# Minibinder variants against a Parabacteroides DUF4248 protein

A tryptophan on one of the target's helices is the landmark of this site on the DUF4248 domain-containing protein from Parabacteroides. Together with a nearby leucine it forms a hydrophobic patch, flanked by loops that offer acidic side chains and backbone hydrogen bonds. All structures and binding effects described here are computed, not measured.

Target sequence: MKVSDYSGEEKFPIKSYGFTELGLLYNPDLQPGSAAQSLKRWIHHNPQLTAALTKSGWLKGQRKFTPLQVQQIVCFLGEP

Starting minibinder, 92 residues: HLSVEEKLNIVMRSARRAFRRVLREVPPGSSPEEIRRAIIEAYARAIAKAFRDLGLPPVPVEELKRLIRTFPHFSMRQIRSALRRIIRRMMA

Predicted complex (target, then binder):
């Protein structure tokens, strides 16, 4: 079976997302707090991603990501 | 007796667990390309295993990797949609 024939779904929109919101998109089967914590851990586990987000203005305690920050996360972790 | 959607949910949970494992275990400082390769391998193997565990016809890991590579940033939304169609046809 040719699995490539099943493409064509709508792309993940690059826009501002809340921290917990984005965490849940990556892990919809986790509780909101756990999903957010998982995303935070993944970012901090990767020094290159952490540095890129810090350079683009990401601050400790920030509740939302800018579209640029979302693009950077997707570049490292893939689309949800 | 499981529906198409129930089987799909099981397959996707397996893929998400494998995704989480890769991101937890990848060495700090890994490049996006190294992370991408590991994720694609992990998704493909987890999906293949879930198909076997569910009694669905097996799909070779290399075919699943090829499917995942067709989606920009290996989108889970698009992978899920493609797998729904595959499972539906297998159960028809």
């Amino acid at each position: 079976m040719k699995v490539s024939d099943y493409s064509g779904e709508e792309k993940f929109p690059i826009k501002s997302y809340g921290f917990t919101e984005l965490g849940l998109l990556y892990n919809p089967d986790l509780q909101p707090g756990s999903a957010a914590q998982s995303l935070k851990r993944w970012i901090h586990h990767n020094p290159q991603l952490t540095a890129a987000l810090t350079k683009s203005g990401w601050l400790k305690g920030q509740r939302k990501f800018t579209p640029l920050q979302v693009q950077q996360i997707v570049c490292f972790l893939g689309e949800p | 007796h499981l529906s198409v959607e129930e089987k799909l949910n099981i397959v996707m949970r397996s893929a998400r667990r494998a995704f989480r494992r890769v991101l937890r275990e990848v060495p700090p400082g890994s490049s996006p390309e190294e992370i991408r390769r590991a994720i694609i391998e992990a998704y493909a193997r987890a999906i293949a295993k879930a198909f076997r565990d569910l009694g669905l016809p097996p799909v070779p890991v290399e075919e699943l990797k090829r499917l995942i590579r067709t989606f920009p940033h290996f989108s889970m939304r698009q992978i899920r949609s493609a797998l729904r169609r595959i499972i539906r046809r297998m159960m028809a």

Helix 1 of the binder lies across target W42 and L77 and reaches the loop around target D29. The binder loop before helix 4 runs along target G78 and E79, while helix 4 meets target Y6 and E9. Residues below belong to the binder unless marked as the target's. Each variant is made from the running best and compared with it, and its mutations are carried forward only where stated.

## 1. R20W + H73I

R20, in helix 1, hydrogen-bonds to target N27, rests against target W42 and forms a salt bridge with target D29. Loop residue H73 contacts target V74 and G78 and pairs backbones with target E79. The variant is a poorer predicted binder. It cannot be placed reliably on the target, so contacts do not show which mutation is responsible.

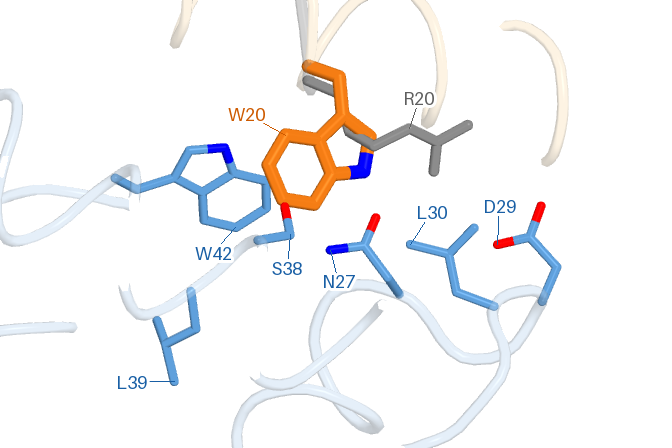
R20W, laid onto the earlier design's pose near target N27, D29 and W42, with the old side chain gray, the new one orange and target residues blue. Each close-up shows one of several predicted models, with close polar atoms joined by dashes; the description keeps to bonds found in a majority of the models.

## 2. R20E + P32K + L67F + R85E

R20 engages target N27, D29 and W42, P32 lies against target F76, L67 grazes target V3, and R85 leans on target Y6. Predicted affinity is essentially unchanged. E20 retains only target W42, K32 spans target C75 and F76, and neither F67 nor E85 finds a steady partner. A new hydrogen bond from R16 to the backbone of target Y26 may help offset the losses.

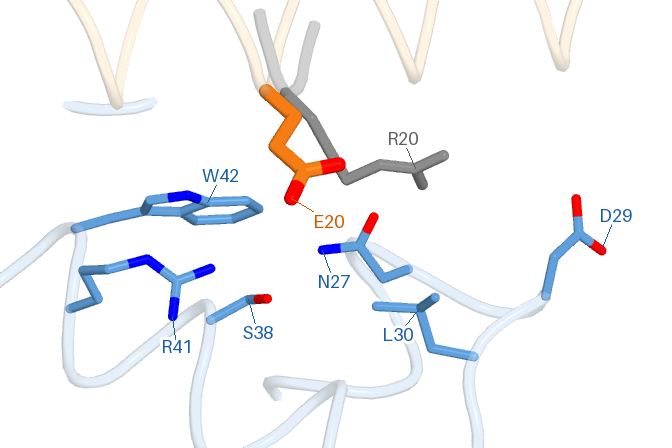
R20E beside target N27, D29, R41 and W42.

## 3. G29Y + P72R

Both positions are in loops: the G29 backbone hydrogen-bonds to target Q48, and P72 brushes target E79. The pair is superior by the score and joins the running best. Y29 gives up that hydrogen bond and rests on target P47, while R72 stays at the fringe of target E79. Aromatic rings pack well on proline, and arginine may suit the acidic surroundings, so either mutation could contribute.

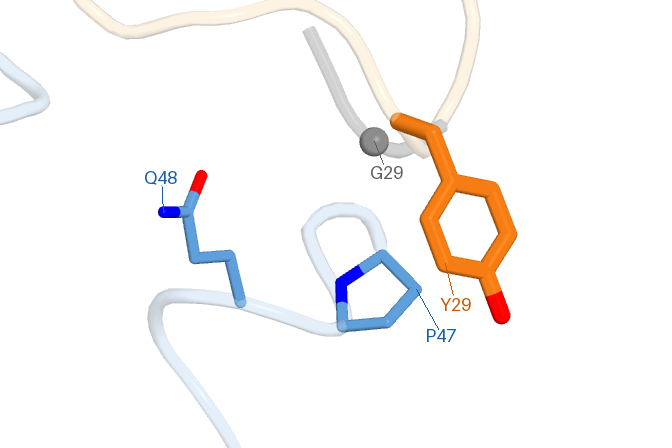
G29Y with target P47 and Q48.

## 4. F19R

F19, in helix 1, sits against target Y26, W42 and L77. Predicted affinity increases greatly, and R19 is carried forward. The arginine trades the ring's packing for a hydrogen bond to the backbone of target Y26, and neighboring R20 gains contact with target L30. Despite its hydrophobic neighbors, this position seems to favor a long donor that can reach a backbone carbonyl.

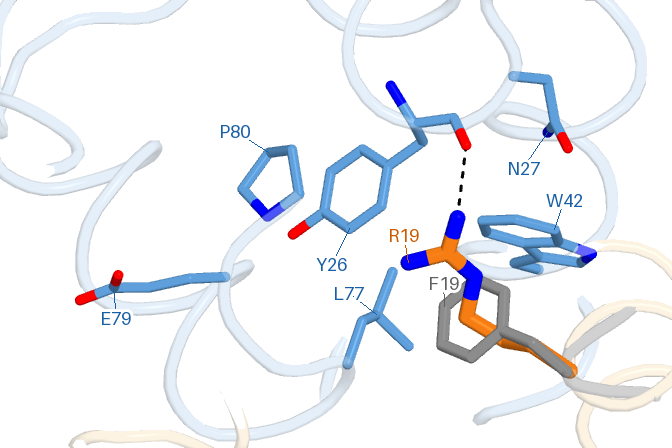
F19R among target Y26, W42, L77 and E79.

## 5. R19F + P28L + S30Q + F74R

R19 bonds to the backbone of target Y26. In the loops, P28 contacts target H45 and P47, S30 skims target N46 and Q48, and F74 covers target L77 and G78. This combination is far inferior by the score and has no dependable modelled placement. Reversing the favorable F19R probably accounts for much of the drop, though the other mutations may add to it.

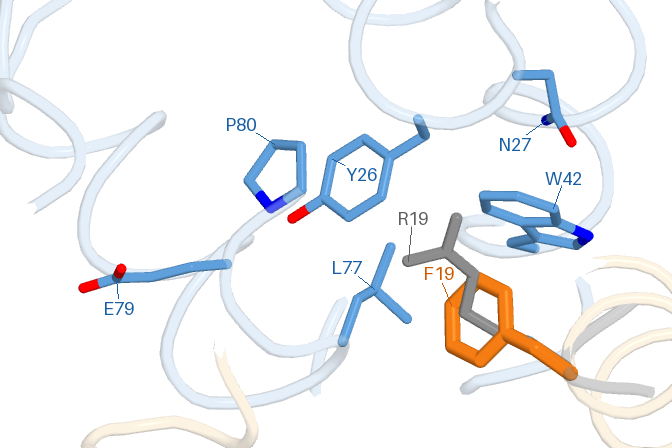
R19F near target Y26, W42 and L77.

## 6. R77K

R77, in helix 4, forms a salt bridge with target E10 and a backbone-to-backbone hydrogen bond with target P80. By the score, the variant is about level with the running best. K77 still lies against target E10, without the salt bridge. Retaining a long, positive side chain may be sufficient here.

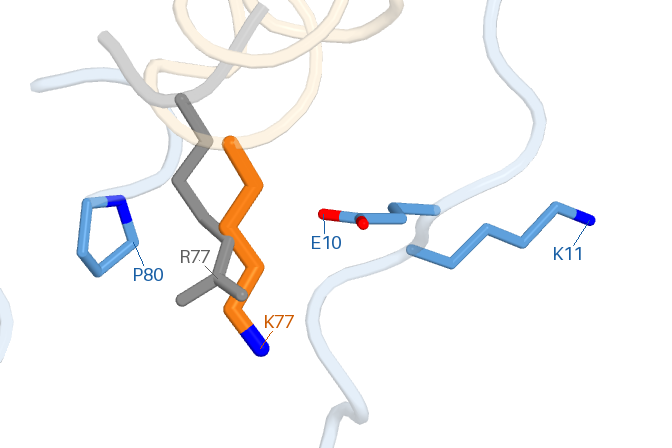
R77K with target E10, K11 and P80.

## 7. R19K + R72P + H73N + Q78E

R19 bonds to the backbone of target Y26, R72 grazes target E79, H73 pairs backbones with that same glutamate, and Q78 hydrogen-bonds to target E9. Predicted affinity decreases. K19 turns to target W42 and the backbone of target L77, and E78 leaves target E9, while P72 and N73 preserve their predecessors' contacts. The redirected bond at position 19 and an added negative charge near target glutamates are both plausible causes.

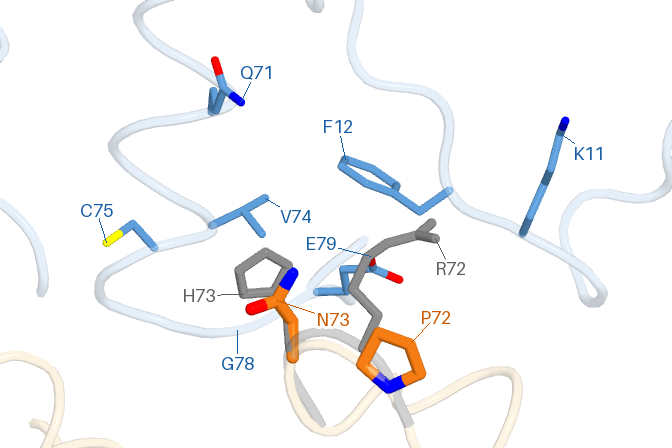
H73N and R72P near target V74, G78 and E79.

## 8. R16L + R19Y

In helix 1, R16 rests on target P28 and forms a salt bridge with target D29, while R19 bonds to the backbone of target Y26. The result is a much poorer predicted binder. L16 hardly reaches the target. Y19 packs against target Y26 and W42 and bonds to the backbone of target L77, but R13 and R20 lose some packing. Removing both arginines probably loosens the hold on the loop around target D29.

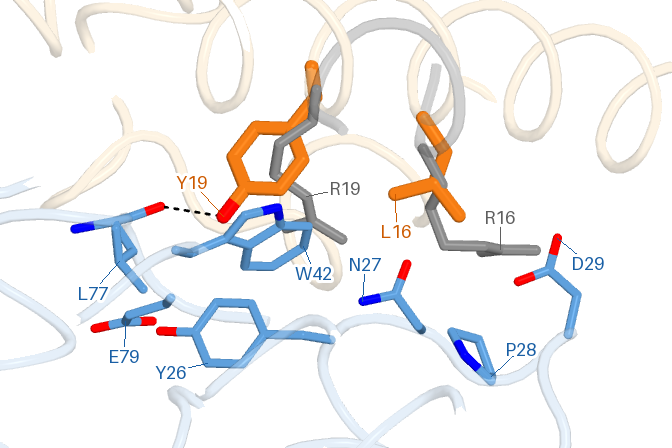
R19Y and R16L with target Y26, P28, D29, W42 and L77.

## 9. R16F + V26I + R72K + R85M

R16 contacts target P28 and D29, the V26 backbone bonds to target H45, and R72 and R85 lightly touch target E79 and E9, respectively. There is no clear change in predicted affinity. F16 lies over target P28 and D29, I26 and K72 preserve the earlier contacts, and M85 meets target Y6. The R16 salt bridge appears replaceable, perhaps because new packing compensates.

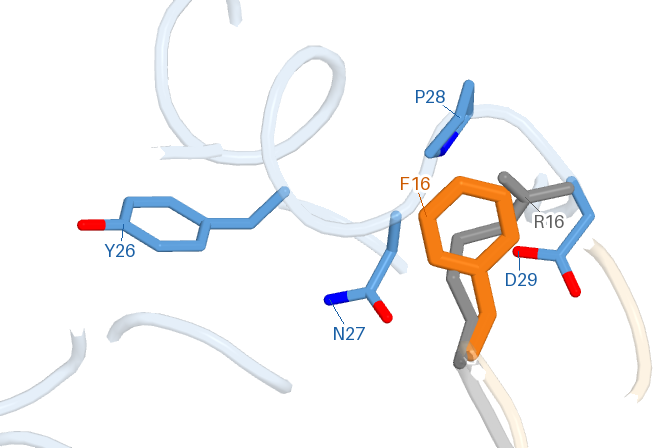
R16F beside target P28 and D29.

## 10. R20E

R20 bonds to target N27, pairs with target D29 and lies against target L30 and W42. Predicted affinity holds about steady with the charge reversed. E20 keeps its packing on target W42, hydrogen-bonds to target S38 and W42, and forms a salt bridge with target R41. The target offers partners of both charges here, which likely explains the tolerance.

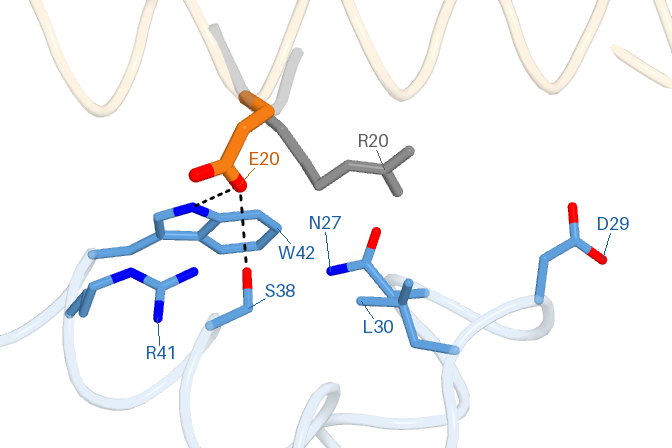
R20E among target D29, S38, R41 and W42.

## 11. S81N

S81, in helix 4, makes only glancing contact with target E10. The variant is neither clearly superior nor inferior by the score. N81 is just as peripheral, which suggests that exchanging small polar residues here matters little.

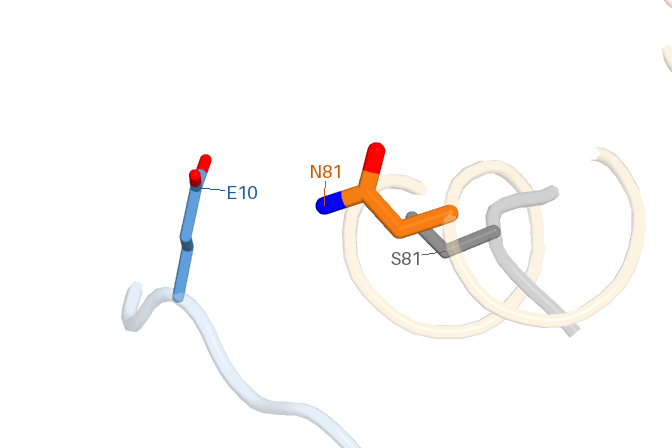
S81N next to target E10.

## 12. R20V + Q78K

R20 engages target N27, D29, L30 and W42, and Q78 in helix 4 hydrogen-bonds to target E9. Together the mutations give a poorer predicted binder. V20 retains only target W42, K78 loses target E9, and the backbone bonds from M76 and R77 to target P80 disappear. Valine cannot make the polar contacts open to arginine or glutamate, but the disturbance at helix 4 could matter as much.

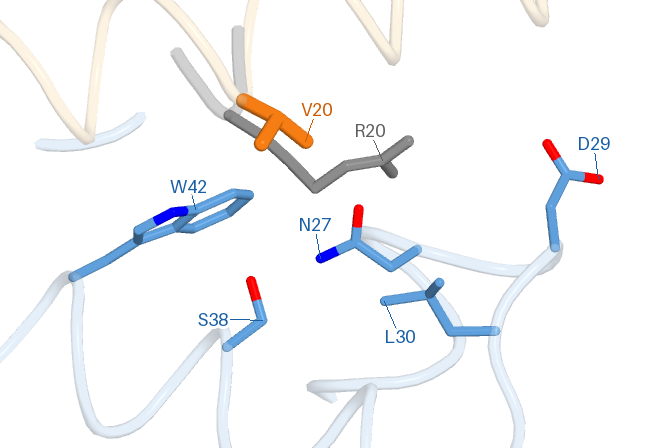
R20V with target N27, D29, L30 and W42.

## 13. F74L

Loop residue F74 covers target L77 and G78. The variant is a comparable predicted binder. L74 merely brushes target E79, while R19 gains a hydrogen bond to that residue's backbone and I35 meets target F76. The ring seems dispensable, possibly because these gains balance the lost packing.

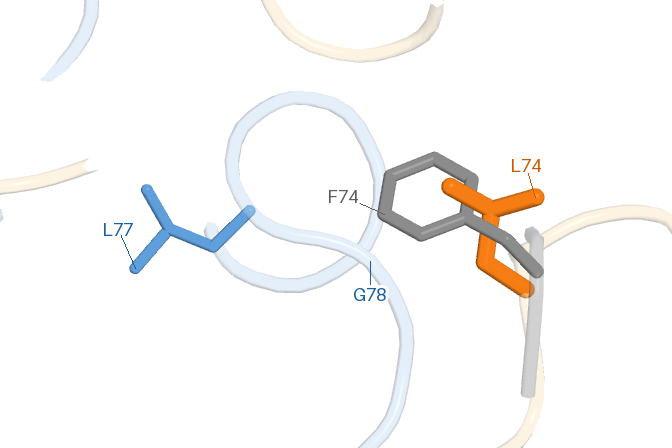
F74L beside target L77 and G78.

## 14. P28S + S30Y + R72N + R77Y

P28 rests on target H45 and P47, S30 and R72 are peripheral, and R77 holds target E10 and P80. This set is inferior by the score. Both S28 and Y29 are out of contact with target P47, Y77 loses the salt bridge and backbone bond, and N72 remains peripheral. These losses apparently outweigh new bonds from the Y30 backbone to target N46 and Q48, though no one mutation can be blamed.

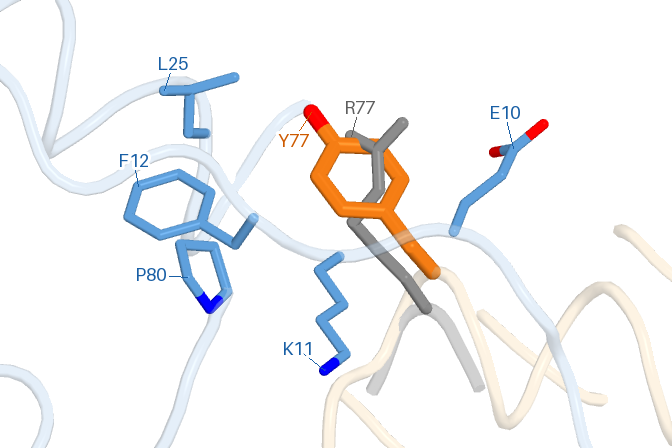
R77Y near target E10, F12 and P80.

## 15. I39F

I39, in helix 2, only just reaches target L77. Predicted affinity decreases sharply. F39 does pack against target L77, but R20 loses its salt bridge with target D29 and its contact with target L30. The larger ring may crowd the interface and displace helix 1, so an added contact need not be a benefit.

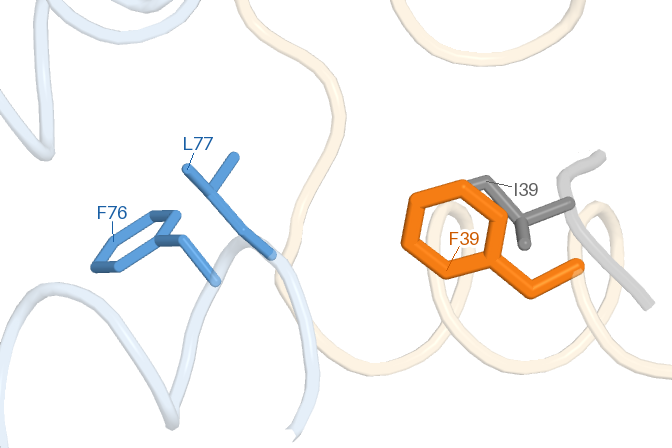
I39F with target F76 and L77.

## 16. L23F + V26R

L23, in helix 1, sits on target W42 and L77, and V26 bonds through its backbone to target H45. Against the running best, the variant is inferior by the score. F23 and R26 keep the same partners, so the contacts do not explain the result. A poorer fit of the bulkier ring is one possibility.

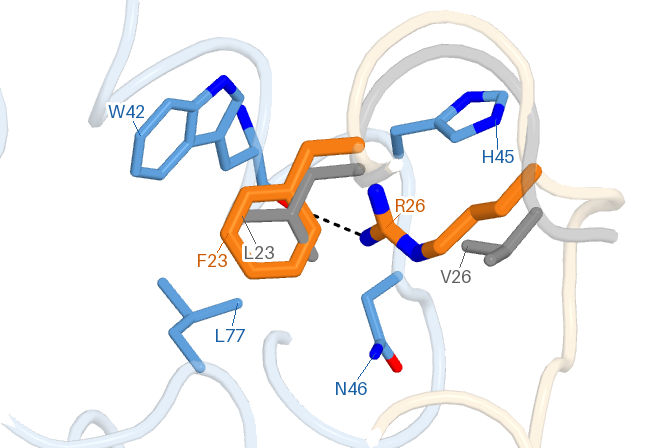
L23F and V26R near target W42, H45 and L77.

## 17. L23D

L23 spans the hydrophobic side chains of target W42 and L77. With aspartate here, the design is a far poorer predicted binder. D23 touches target W42 and H45 but leaves target L77, and R19 loses its bond to the backbone of target Y26. Placing a charge against this nonpolar patch probably carries a desolvation cost and unsettles nearby contacts.

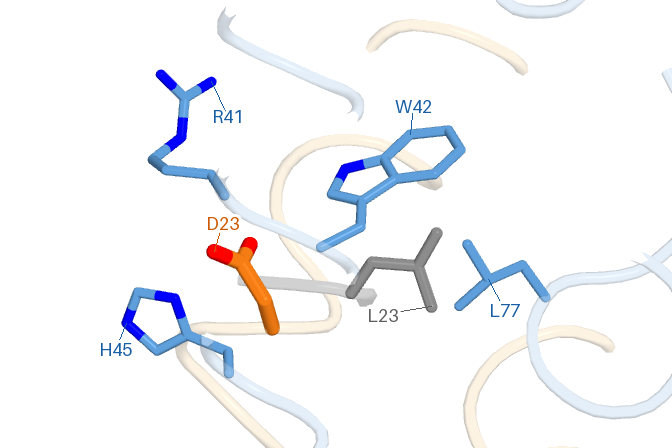
L23D among target W42, H45 and L77.

## 18. R13K

R13, in helix 1, lies against target D29. Predicted affinity stays much the same. K13 makes the same contact, so either long, positive side chain seems to serve beside this acidic residue.

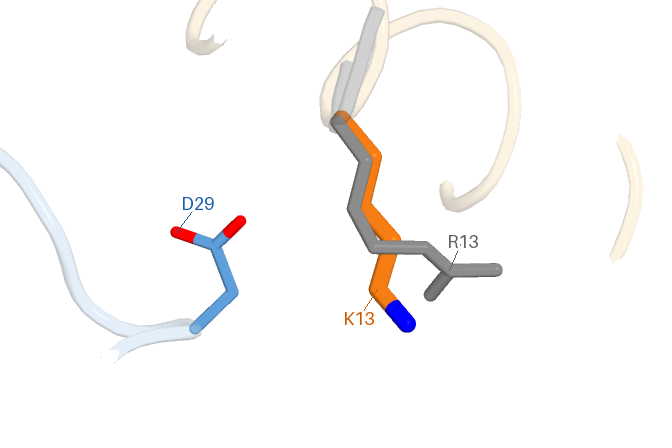
R13K beside target D29.

## 19. L67F + T70K + F74V + R89D

L67 and T70 in helix 3 and R89 in helix 4 have no stable target partner, while F74 covers target L77 and G78. Predicted affinity increases, and all four mutations enter the running best. F67 packs against target V3, K70 bonds to the backbones of target S4 and Y6, and D89 hydrogen-bonds to target Y6. V74 only grazes target E79, whose backbone now bonds to R19, and V59 and E63 also reach target V3. A wider hold on the target's N-terminal segment is the likely benefit, though the credit belongs to the set.

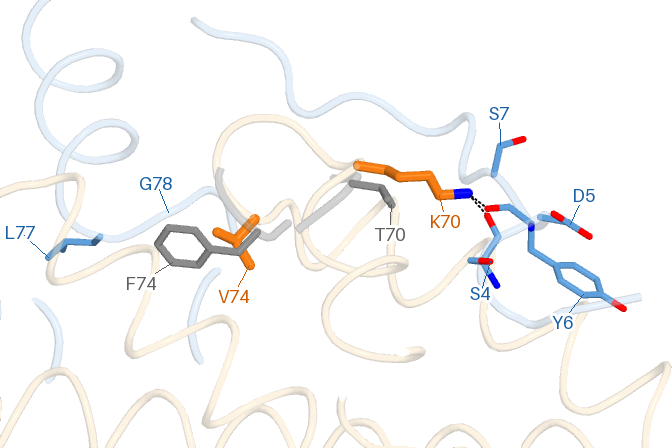
T70K and F74V with target S4, Y6, L77 and G78.

## The overall best design

Variant 19 is the best of the series and a far better predicted binder than the start. It carries F19R + G29Y + L67F + T70K + P72R + F74V + R89D.

Final sequence: HLSVEEKLNIVMRSARRARRRVLREVPPYSSPEEIRRAIIEAYARAIAKAFRDLGLPPVPVEELKRFIRKFRHVSMRQIRSALRRIIRDMMA

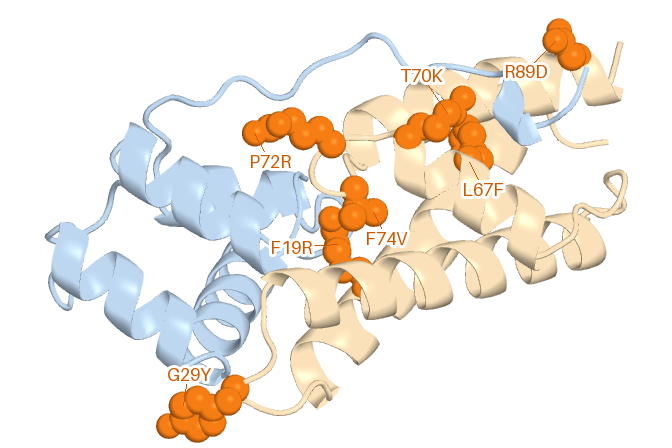
The whole final complex, with the target pale blue, the binder pale orange and side chains that differ from the start as orange spheres.

## What this target wants from a binder

The predictions favor an interface built on helix 1, with arginine at position 19 donating to the target backbone and leucine at position 23 covering target W42 and L77. Position 20 accepts arginine or glutamate, each with its own polar partners, and position 13 accepts arginine or lysine.

Around this center, the favored design keeps the backbone pairing of H73 with target E79, a positive side chain at position 77 near target E10, and glutamine at position 78. P28 and Y29 pack against target P47, while F67, K70 and D89 extend the interface to target V3, S4 and Y6. Most of these preferences rest on combined mutations and are less certain. Position 74 does not need an aromatic ring.

The predictions most clearly disfavor phenylalanine at position 19, aspartate at position 23 and the added bulk of phenylalanine at position 39. More tentatively, they argue against replacing R16 and R19 together with uncharged residues, or putting either charge at position 78.